Client: A tyrosine on a strand stands out at this site on my target, the BLUF domain-containing protein from Sphingomonas parva. I have a 77-residue minibinder to work from.

Target: MLSETLLRKRHEGKTRTASGWRRPEEGTTLKTLLFVSASRIERTEEAEQLRAIVAAGRRRNASLGVYSALVAARGHFGEVVDGPEDHVDAVMATIAGDPRHERVKVVLEQTVAGAPPRPGMDLVYSGGSLYVARYITPLIELDRGARDQAELASQLLYMIRELARACPS

Starting binder: MDPRIRRELEAVLEIARRGQGTADEVQDALFEIMFKYRGPDQADPRHKVLAPHAQDPQGPFDRDEIIRTIERALAAS

Co-folded model of the target and the binder:
């Protein structure tokens, strides 16, 4: 189910606080979300499907003030999604229902301070790296609340953010 | 460039030039170097070593391109 209806309602909502007839600036809660998943994309289709994922994601994220960074390695995905909390949740709901992957697991979710991100989407790595995959595969297979999940998620987040810094704007 | 990073890049370059290891193994060594020495400096040449991979996620990650990428990073420092 697309969450466009939910997003439209949030866009049309007024802030509860007003200063006279002006709309006051509303403080927006920001969220960072990291998920991992197993790809269902056939190897021969991967380049085309990844381009399609990124193109659609760029359009979706632009309208929502969301940024995401995707890694694809050896049949697995890792993705960071940053932005306004409700919009991140809406994007994640859309992503979770995408048939091009399975075993989708949110492994890190945190409220963050600072300015909203510049909207968009980058595929920050795609390839056969065993190094990249070794940060994703255990997260998919770990039980909820496993001792190592937080550390592995922190390492994967760091890796994705460093790869994103390497991307030209 | 951090001398530790330079030393490790030079070691990977030598292995790659001698035809040792697969392209994937050489690329994994580069990722290990990038993430082992966590640095806050955006100007660090390590980020430039990875830029071709980020710009063309399905581009040719062959041994010769990896060699040229390392050579450019070492020359820029």
């Amino acid at each position: 189910m697309l969450s466009e209806t939910l997003l439209r309602k949030r866009h049309e909502g007024k802030t509860r606080t007003a200063s006279g007839w002006r709309r006051p600036e509303e403080g927006t809660t920001l969220k960072t979300l990291l998920f991992v998943s197993a790809s269902r994309i056939e190897r021969t289709e991967e380049a085309e499907q990844l381009r399609a994922i990124v193109a659609a994601g760029r359009r979706r994220n632009a309208s929502l003030g969301v940024y995401s960074a995707l890694v694809a390695a050896r049949g697995h995905f890792g993705e960071v999604v940053d932005g306004p909390e409700d919009h991140v949740d809406a994007v994640m709901a859309t992503i979770a229902g995408d048939p091009r992957h399975e075993r989708v697991k949110v492994v890190l979710e945190q409220t963050v301070a600072g300015a909203p991100p510049r909207p968009g989407m980058d595929l920050v790595y795609s390839g056969g790296s065993l190094y990249v995959a070794r940060y994703i595969t255990p997260l998919i297979e770990l039980d909820r609340g496993a001792r190592d999940q937080a550390e592995l998620a922190s390492q994967l987040l760091y890796m994705i953010r460093e790869l994103a810094r390497a991307c030209p704007s | 460039m951090d001398p530790r990073i330079r030393r490790e890049l030079e070691a990977v370059l030598e292995i790659a030039r001698r035809g040792q290891g697969t392209a994937d193994e050489v690329q994994d060594a580069l990722f290990e170097i990038m993430f082992k020495y966590r640095g806050p400096d955006q100007a660090d040449p390590r980020h430039k070593v990875l830029a071709p991979h980020a710009q063309d996620p399905q581009g040719p990650f062959d041994r010769d391109e990896i060699i040229r990428t390392i050579e450019r990073a070492l020359a820029a420092s």

Consultant: That is the target's Tyr125, and the site also takes in nearby loops and helices. Every structure and effect here is computed, not measured, with each effect resting on a model's assessment of the interface. Each candidate is compared with the parent, the best design so far, and swaps are always in the binder.

Client: What is your verdict on Asp24Asn, in the second helix: a help, a hindrance or neither?

Consultant: The starting binder has no reliable placement on the target, so Asp24 has no known partner. The swap is a predicted hindrance. Removing the charge leaves the placement unresolved, and the parent stays.

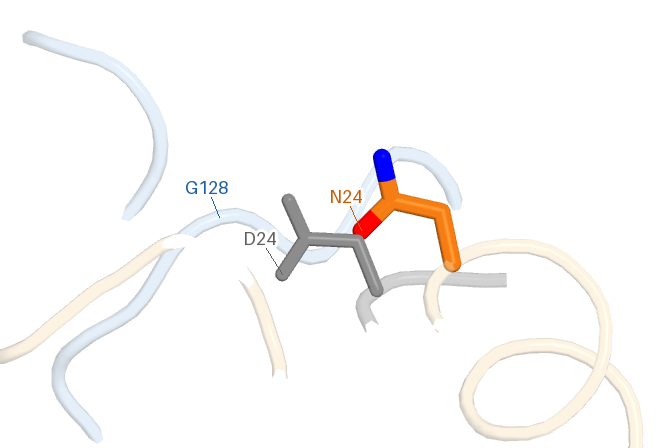
Asp24Asn near target Gly128, with the old side chain gray, the new one orange and target residues blue. Here and below, any dashes link polar atoms that lie close in one sampled model; only those that persist from model to model count as bonds in the text.

Client: Is Arg38Phe, in the loop after that helix, an upgrade or a downgrade?

Consultant: Arg38 likewise has no assignable contacts yet. A predicted downgrade. Trading a flexible cation for an aromatic ring gives no trustworthy complex to interpret.

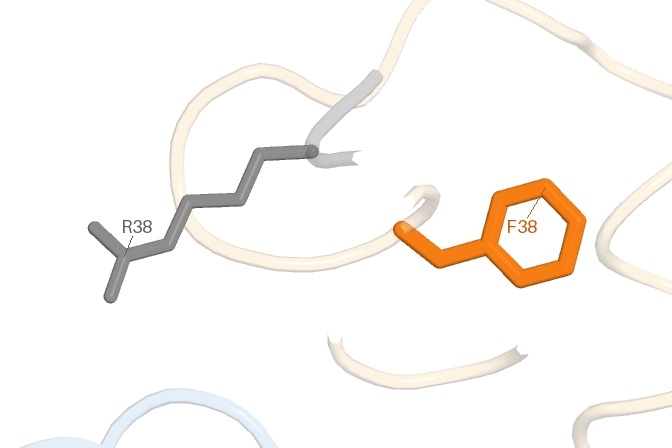
Arg38Phe, with the old binder laid onto the new pose and no target residue close enough to draw.

Client: My colleague thinks His47Val, in the third helix, binds more poorly than the parent. Is that so?

Consultant: What His47 touches is unknown at this point. The prediction agrees with your colleague. Valine cannot form side-chain hydrogen bonds and is less suited to helices, but with the docking still uncertain, either explanation is a guess.

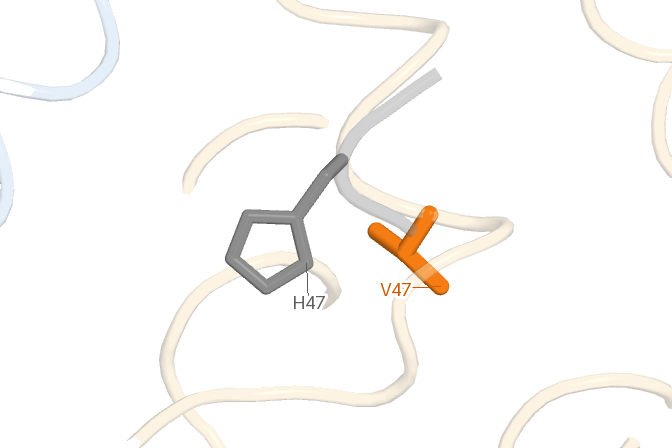
His47Val, with the old binder laid onto the new pose and no target residue in drawing range.

Client: Is Phe35Asn, in the second helix, better, worse or the same?

Consultant: Phe35 has no dependable contacts to go on. Worse, by prediction. A large hydrophobic ring becomes a small polar amide, and the binder still finds no definite position.

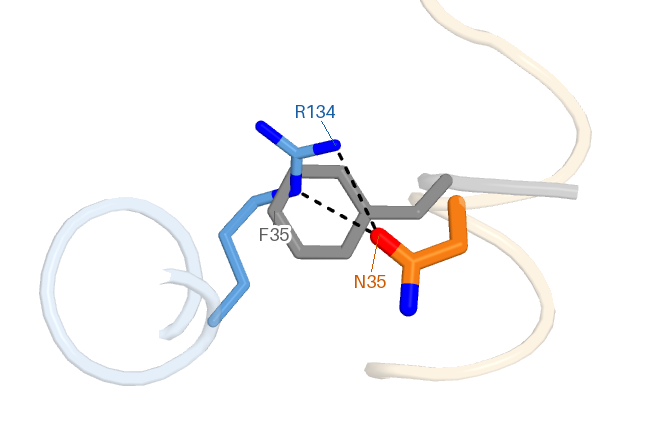
Phe35Asn near target Arg134, with the old binder laid onto the new pose.

Client: Is Ala54Leu, in the third helix, a favourable change?

Consultant: Ala54's neighbours on the target are also undetermined. The model finds it unfavourable. Extra hydrophobic bulk does not settle the docking, so the starting sequence remains the parent.

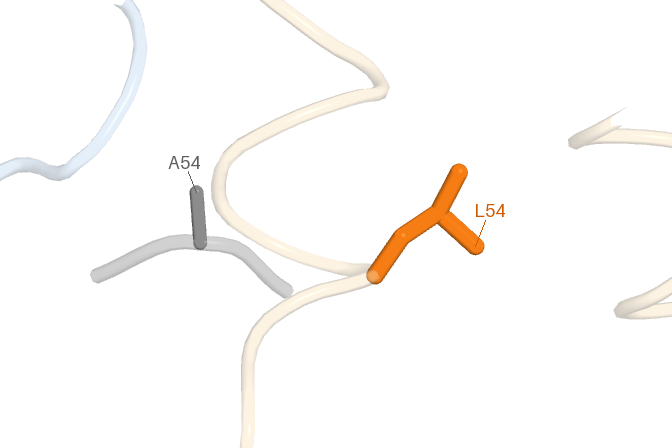
Ala54Leu, with the old binder laid onto the new pose and no target residue near enough to show.

Client: Does Arg72Glu, in the fourth helix, help, hinder or do neither?

Consultant: Arg72 has no established partner. The swap is predicted to help, and it is carried forward. The binder now takes a definite position, yet Glu72 makes no consistent contact with the target. The charge reversal may act indirectly, but the contacts don't explain it.

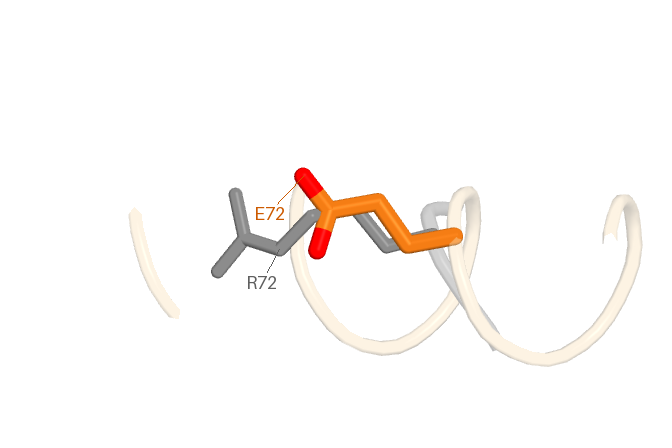
Arg72Glu, with the old binder laid onto the new pose and no target residue close enough to draw.

Client: Are Arg38Asp, Leu50Met and Gln58Asp together an upgrade or a downgrade?

Consultant: In this parent, Arg38 hydrogen-bonds to target Gln155 and rests against Tyr158. Leu50, in the third helix, meets target Leu163, and loop residue Gln58 meets target Ala47. The set is a predicted downgrade, and the placement becomes unreliable again. Aspartate may lack arginine's reach, but no single swap can be blamed.

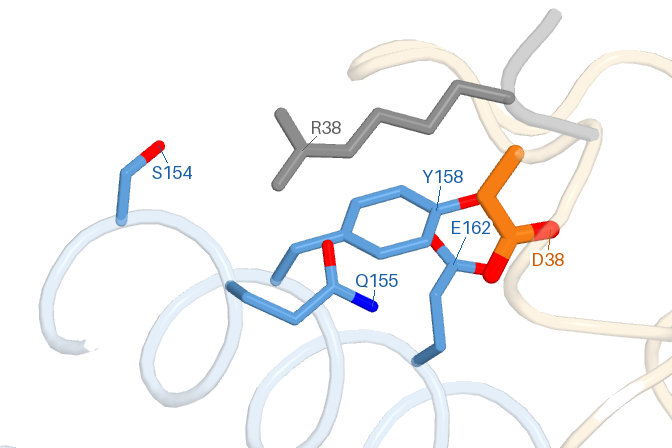
Arg38Asp with target Ser154, Gln155, Tyr158 and Glu162, the variant laid onto the earlier design's pose.

Client: My colleague expects His53Trp, in the third helix, to bind more poorly. Do you agree?

Consultant: His53 only grazes target Val124 and Tyr125. No, predicted binding is comparable, so the parent stays. Trp53 lies against Tyr125, and binder Arg38 gains a hydrogen bond to target Ser154. There seems to be room for a larger ring, without a clear reward.

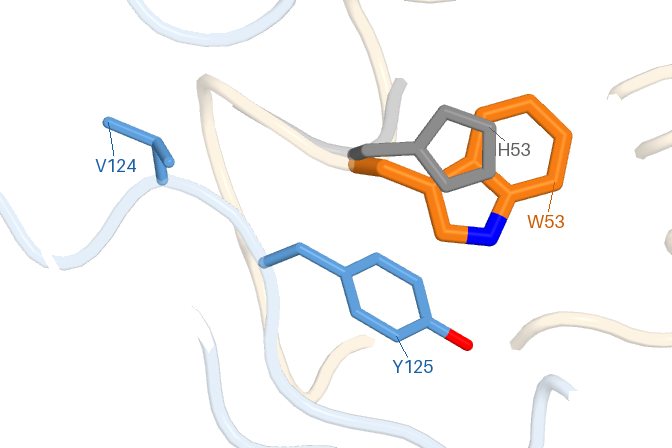
His53Trp beside target Val124 and Tyr125.

Client: Does Ala54Trp come out better, worse or the same?

Consultant: Ala54 now sits against target Cys167. The prediction is worse, with no credible docking left. An indole probably needs more space than this spot offers.

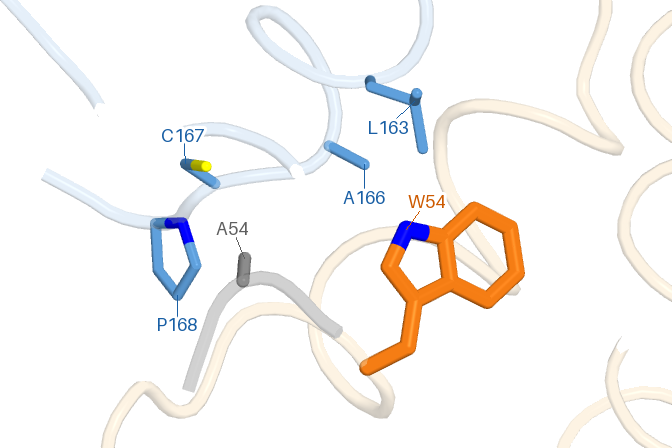
Ala54Trp with target Leu163, Ala166, Cys167 and Pro168, the variant laid onto the earlier design's pose.

Client: Would you call Pro45Leu, in the third helix, favourable?

Consultant: Pro45 has no lasting contact with the target. Yes, the predicted gain is large, and this becomes the parent. Leu45 has no lasting contact either, but its neighbour Arg46 gains a hydrogen bond to target Tyr158 and lies against Glu162, forming a salt bridge. Binder Phe35 loses target Leu163. Proline lacks the backbone NH that helices use, so replacing it may let this helix present Arg46 better.

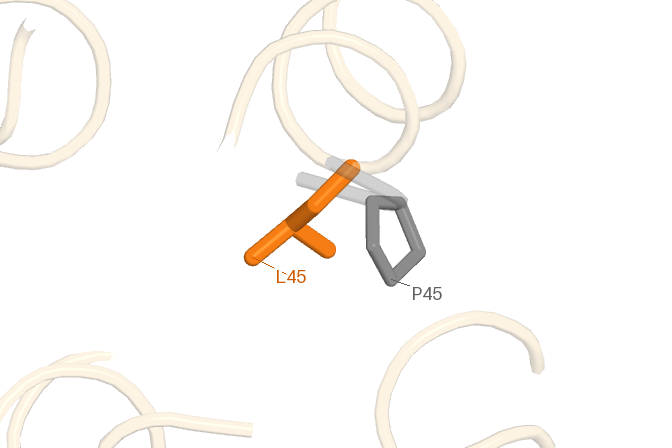
Pro45Leu, with no target residue close enough to draw.

Client: What is the verdict on Phe31Ile, Arg46Lys and Ala54Leu together: help, hindrance or neither?

Consultant: Phe31, in the second helix, nestles against target Tyr125, Ser129, Tyr131 and Val132. Arg46 holds Tyr158 and Glu162, and Ala54 touches Ala166 and Cys167. The combination is a large predicted hindrance.

Ile31 loses Ser129, and Lys46 keeps no steady partner. Leu54 and binder Phe35 both reach target Leu163, but binder Leu50 loses it, and binder His47 lets go of Glu162. Weaker pairing with that glutamate is a plausible cause, though the swaps are not separated.

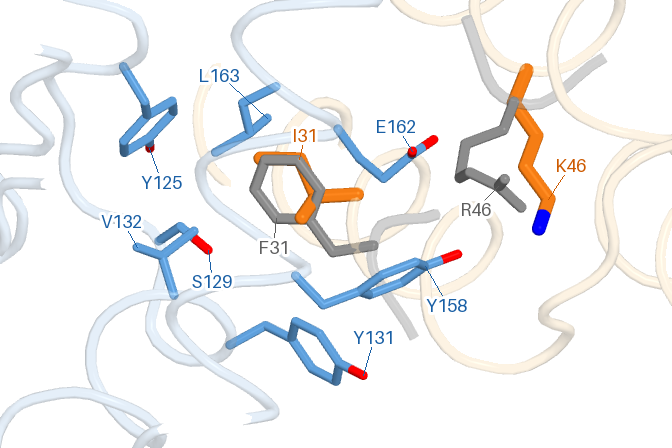
Phe31Ile and Arg46Lys with target Tyr125, Ser129, Tyr131, Val132, Tyr158, Glu162 and Leu163.

Client: Is His53Phe an upgrade or a downgrade?

Consultant: In the present parent, His53 leans on target Tyr125. A predicted upgrade, and it is kept. Phe53 itself just brushes Val124. Binder Gln27 now meets and hydrogen-bonds to Tyr125, and binder Asp28 touches target Leu130, while Ala54 loses Ala166. Since tryptophan contacted Tyr125 without a gain, the benefit probably comes from how the neighbours settle.

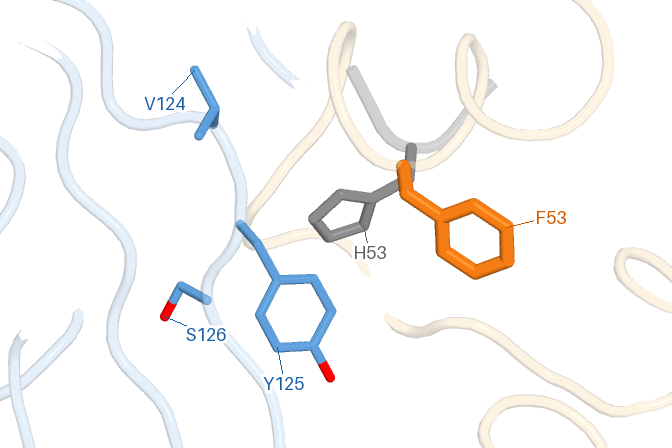
His53Phe beside target Val124, Tyr125 and Ser126.

Client: My colleague thinks Ile5Met, Pro40Glu and Glu72Arg together bind more poorly. Is that the prediction?

Consultant: These lie in the first, third and fourth helices, and none of the old residues consistently touches the target. No, binding is predicted to be stronger, so all three swaps carry forward.

The new residues also lack steady contacts. Elsewhere, binder Phe35 regains target Leu163, Ala54 regains Ala166, and Gly59 forms a backbone hydrogen bond with target Ser126. Binder Gln55 loses Cys167, and Gln58 loses its hydrogen bond to the backbone of target Ala47. The effect looks indirect and cannot be assigned to one swap. With Arg72 restored, glutamate there is evidently dispensable in this background.

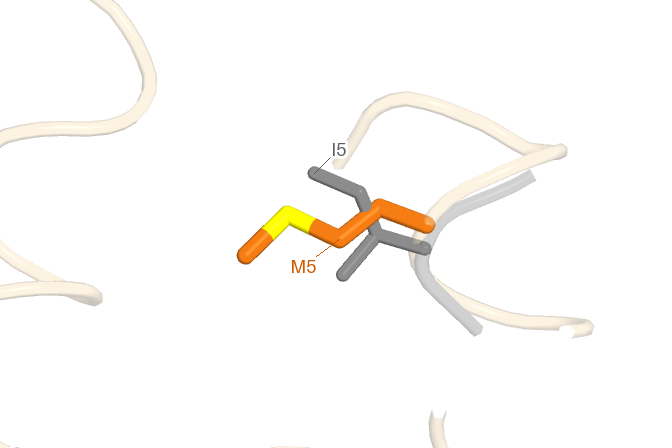
Ile5Met, with no target residue in drawing range.

Client: Are Arg7Glu, Arg38Asp and His47Asp together better, worse or the same?

Consultant: Arg7, in the first helix, has no steady partner. Arg38 engages target Gln155 and Tyr158, while His47 hydrogen-bonds to Glu162 and rests against it, Arg165 and Ala166. Far worse, the model predicts.

Glu7 stays uninvolved, and Asp38 keeps Tyr158 but loses the Gln155 bond. Asp47 forms a salt bridge with Arg165 but sits near the like-charged Glu162, and binder Arg46 comes close to Arg165. Binder Phe35 shifts from Leu163 to Glu162, and Phe53 meets Tyr125. Repulsion may outweigh the new bridge, though the swaps' shares are unknown.

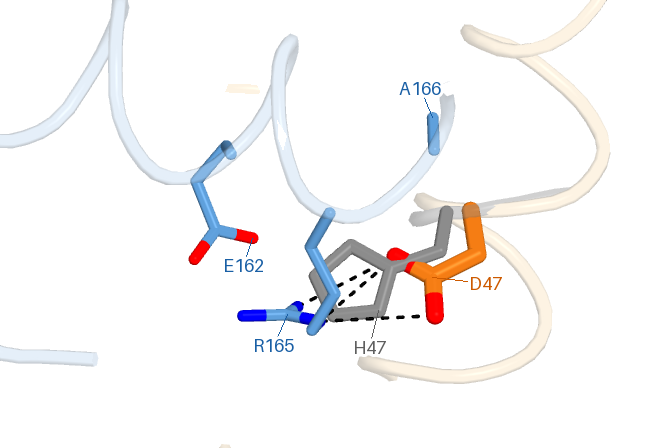
His47Asp with target Glu162, Arg165 and Ala166.

Client: Is Phe31Leu a favourable change?

Consultant: Phe31 lies against target Tyr125, Tyr131 and Val132. The swap is predicted to be unfavourable. Leu31 keeps the tyrosines but misses Val132. Binder Phe53 replaces Phe61 against Tyr125, and the hydrogen bond to Ser126 passes from binder Gly59 to Pro57. Like isoleucine earlier, leucine probably fills this aromatic patch less fully than a ring.

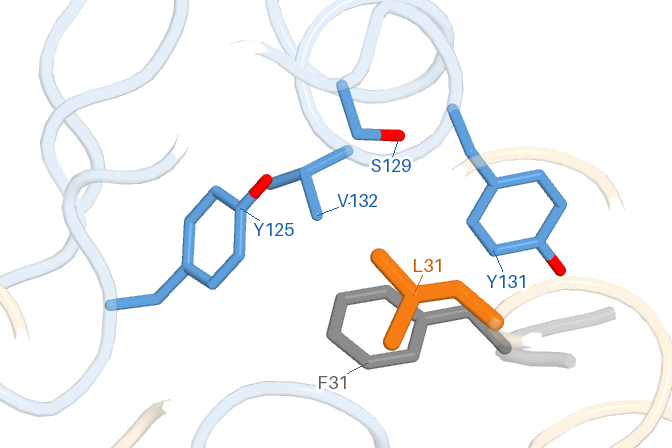
Phe31Leu with target Tyr125, Ser129, Tyr131 and Val132.

Client: Do Phe35Lys, Arg38Val and Phe61Tyr together help, hinder or do neither?

Consultant: Phe35 sits among target Tyr131, Tyr158, Met159 and Leu163. Arg38 engages Gln155 and Tyr158, and loop residue Phe61 touches Tyr125. They are predicted to hinder greatly, leaving no dependable placement. A charge in that hydrophobic cluster is a likely cost, and valine cannot reproduce arginine's hydrogen bond, but neither effect is isolated.

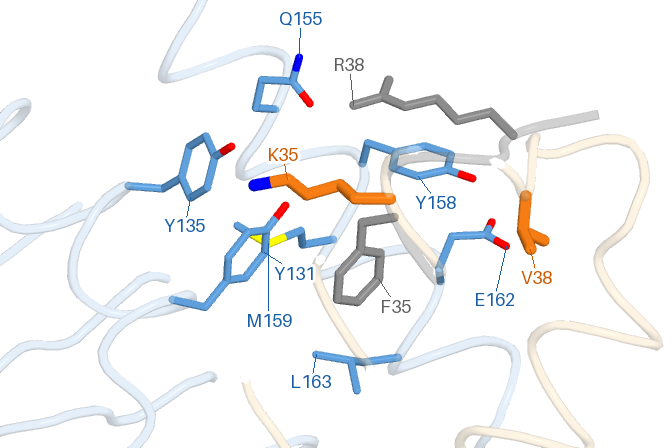
Phe35Lys and Arg38Val with target Tyr131, Tyr135, Gln155, Tyr158, Met159, Glu162 and Leu163, the variant laid onto the earlier design's pose.

Client: Which design comes out best overall?

Consultant: The one differing from the start by Ile5Met, Pro40Glu, Pro45Leu and His53Phe. Its predicted binding is far better, and its interface is confidently modelled.

Final binder: MDPRMRRELEAVLEIARRGQGTADEVQDALFEIMFKYRGEDQADLRHKVLAPFAQDPQGPFDRDEIIRTIERALAAS

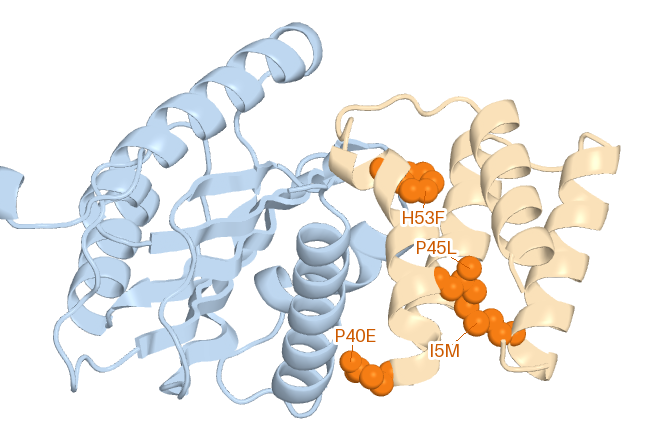
The whole final complex, with the target pale blue, the binder pale orange and side chains that differ from the start as orange spheres.

Client: So what does this target want from a binder?

Consultant: The predictions favour aromatic rings at binder positions 31 and 35, covering the hydrophobic surface from target Tyr125 and Tyr131 to Met159 and Leu163. Beside them, they favour long, hydrogen-bonding arginines at 38 and 46 and histidine at 47, serving target Gln155, Tyr158 and Glu162, though much of that evidence comes from combined swaps.

Binder Leu50 and a small Ala54 fit against the target helix bearing Leu163 and Cys167. Binder Gln27 hydrogen-bonds to target Tyr125, Asp28 to Ser129 and the backbone of Leu130 and Tyr131, and the loop at Pro57 and Gly59 to the backbone of Ser126. Leucine at 45 and phenylalanine at 53 are favoured too, apparently for positioning other residues.

The predictions argue against smaller side chains at 31, polar ones at 35, bulk at 54, proline at 45, and acidic residues facing target Glu162.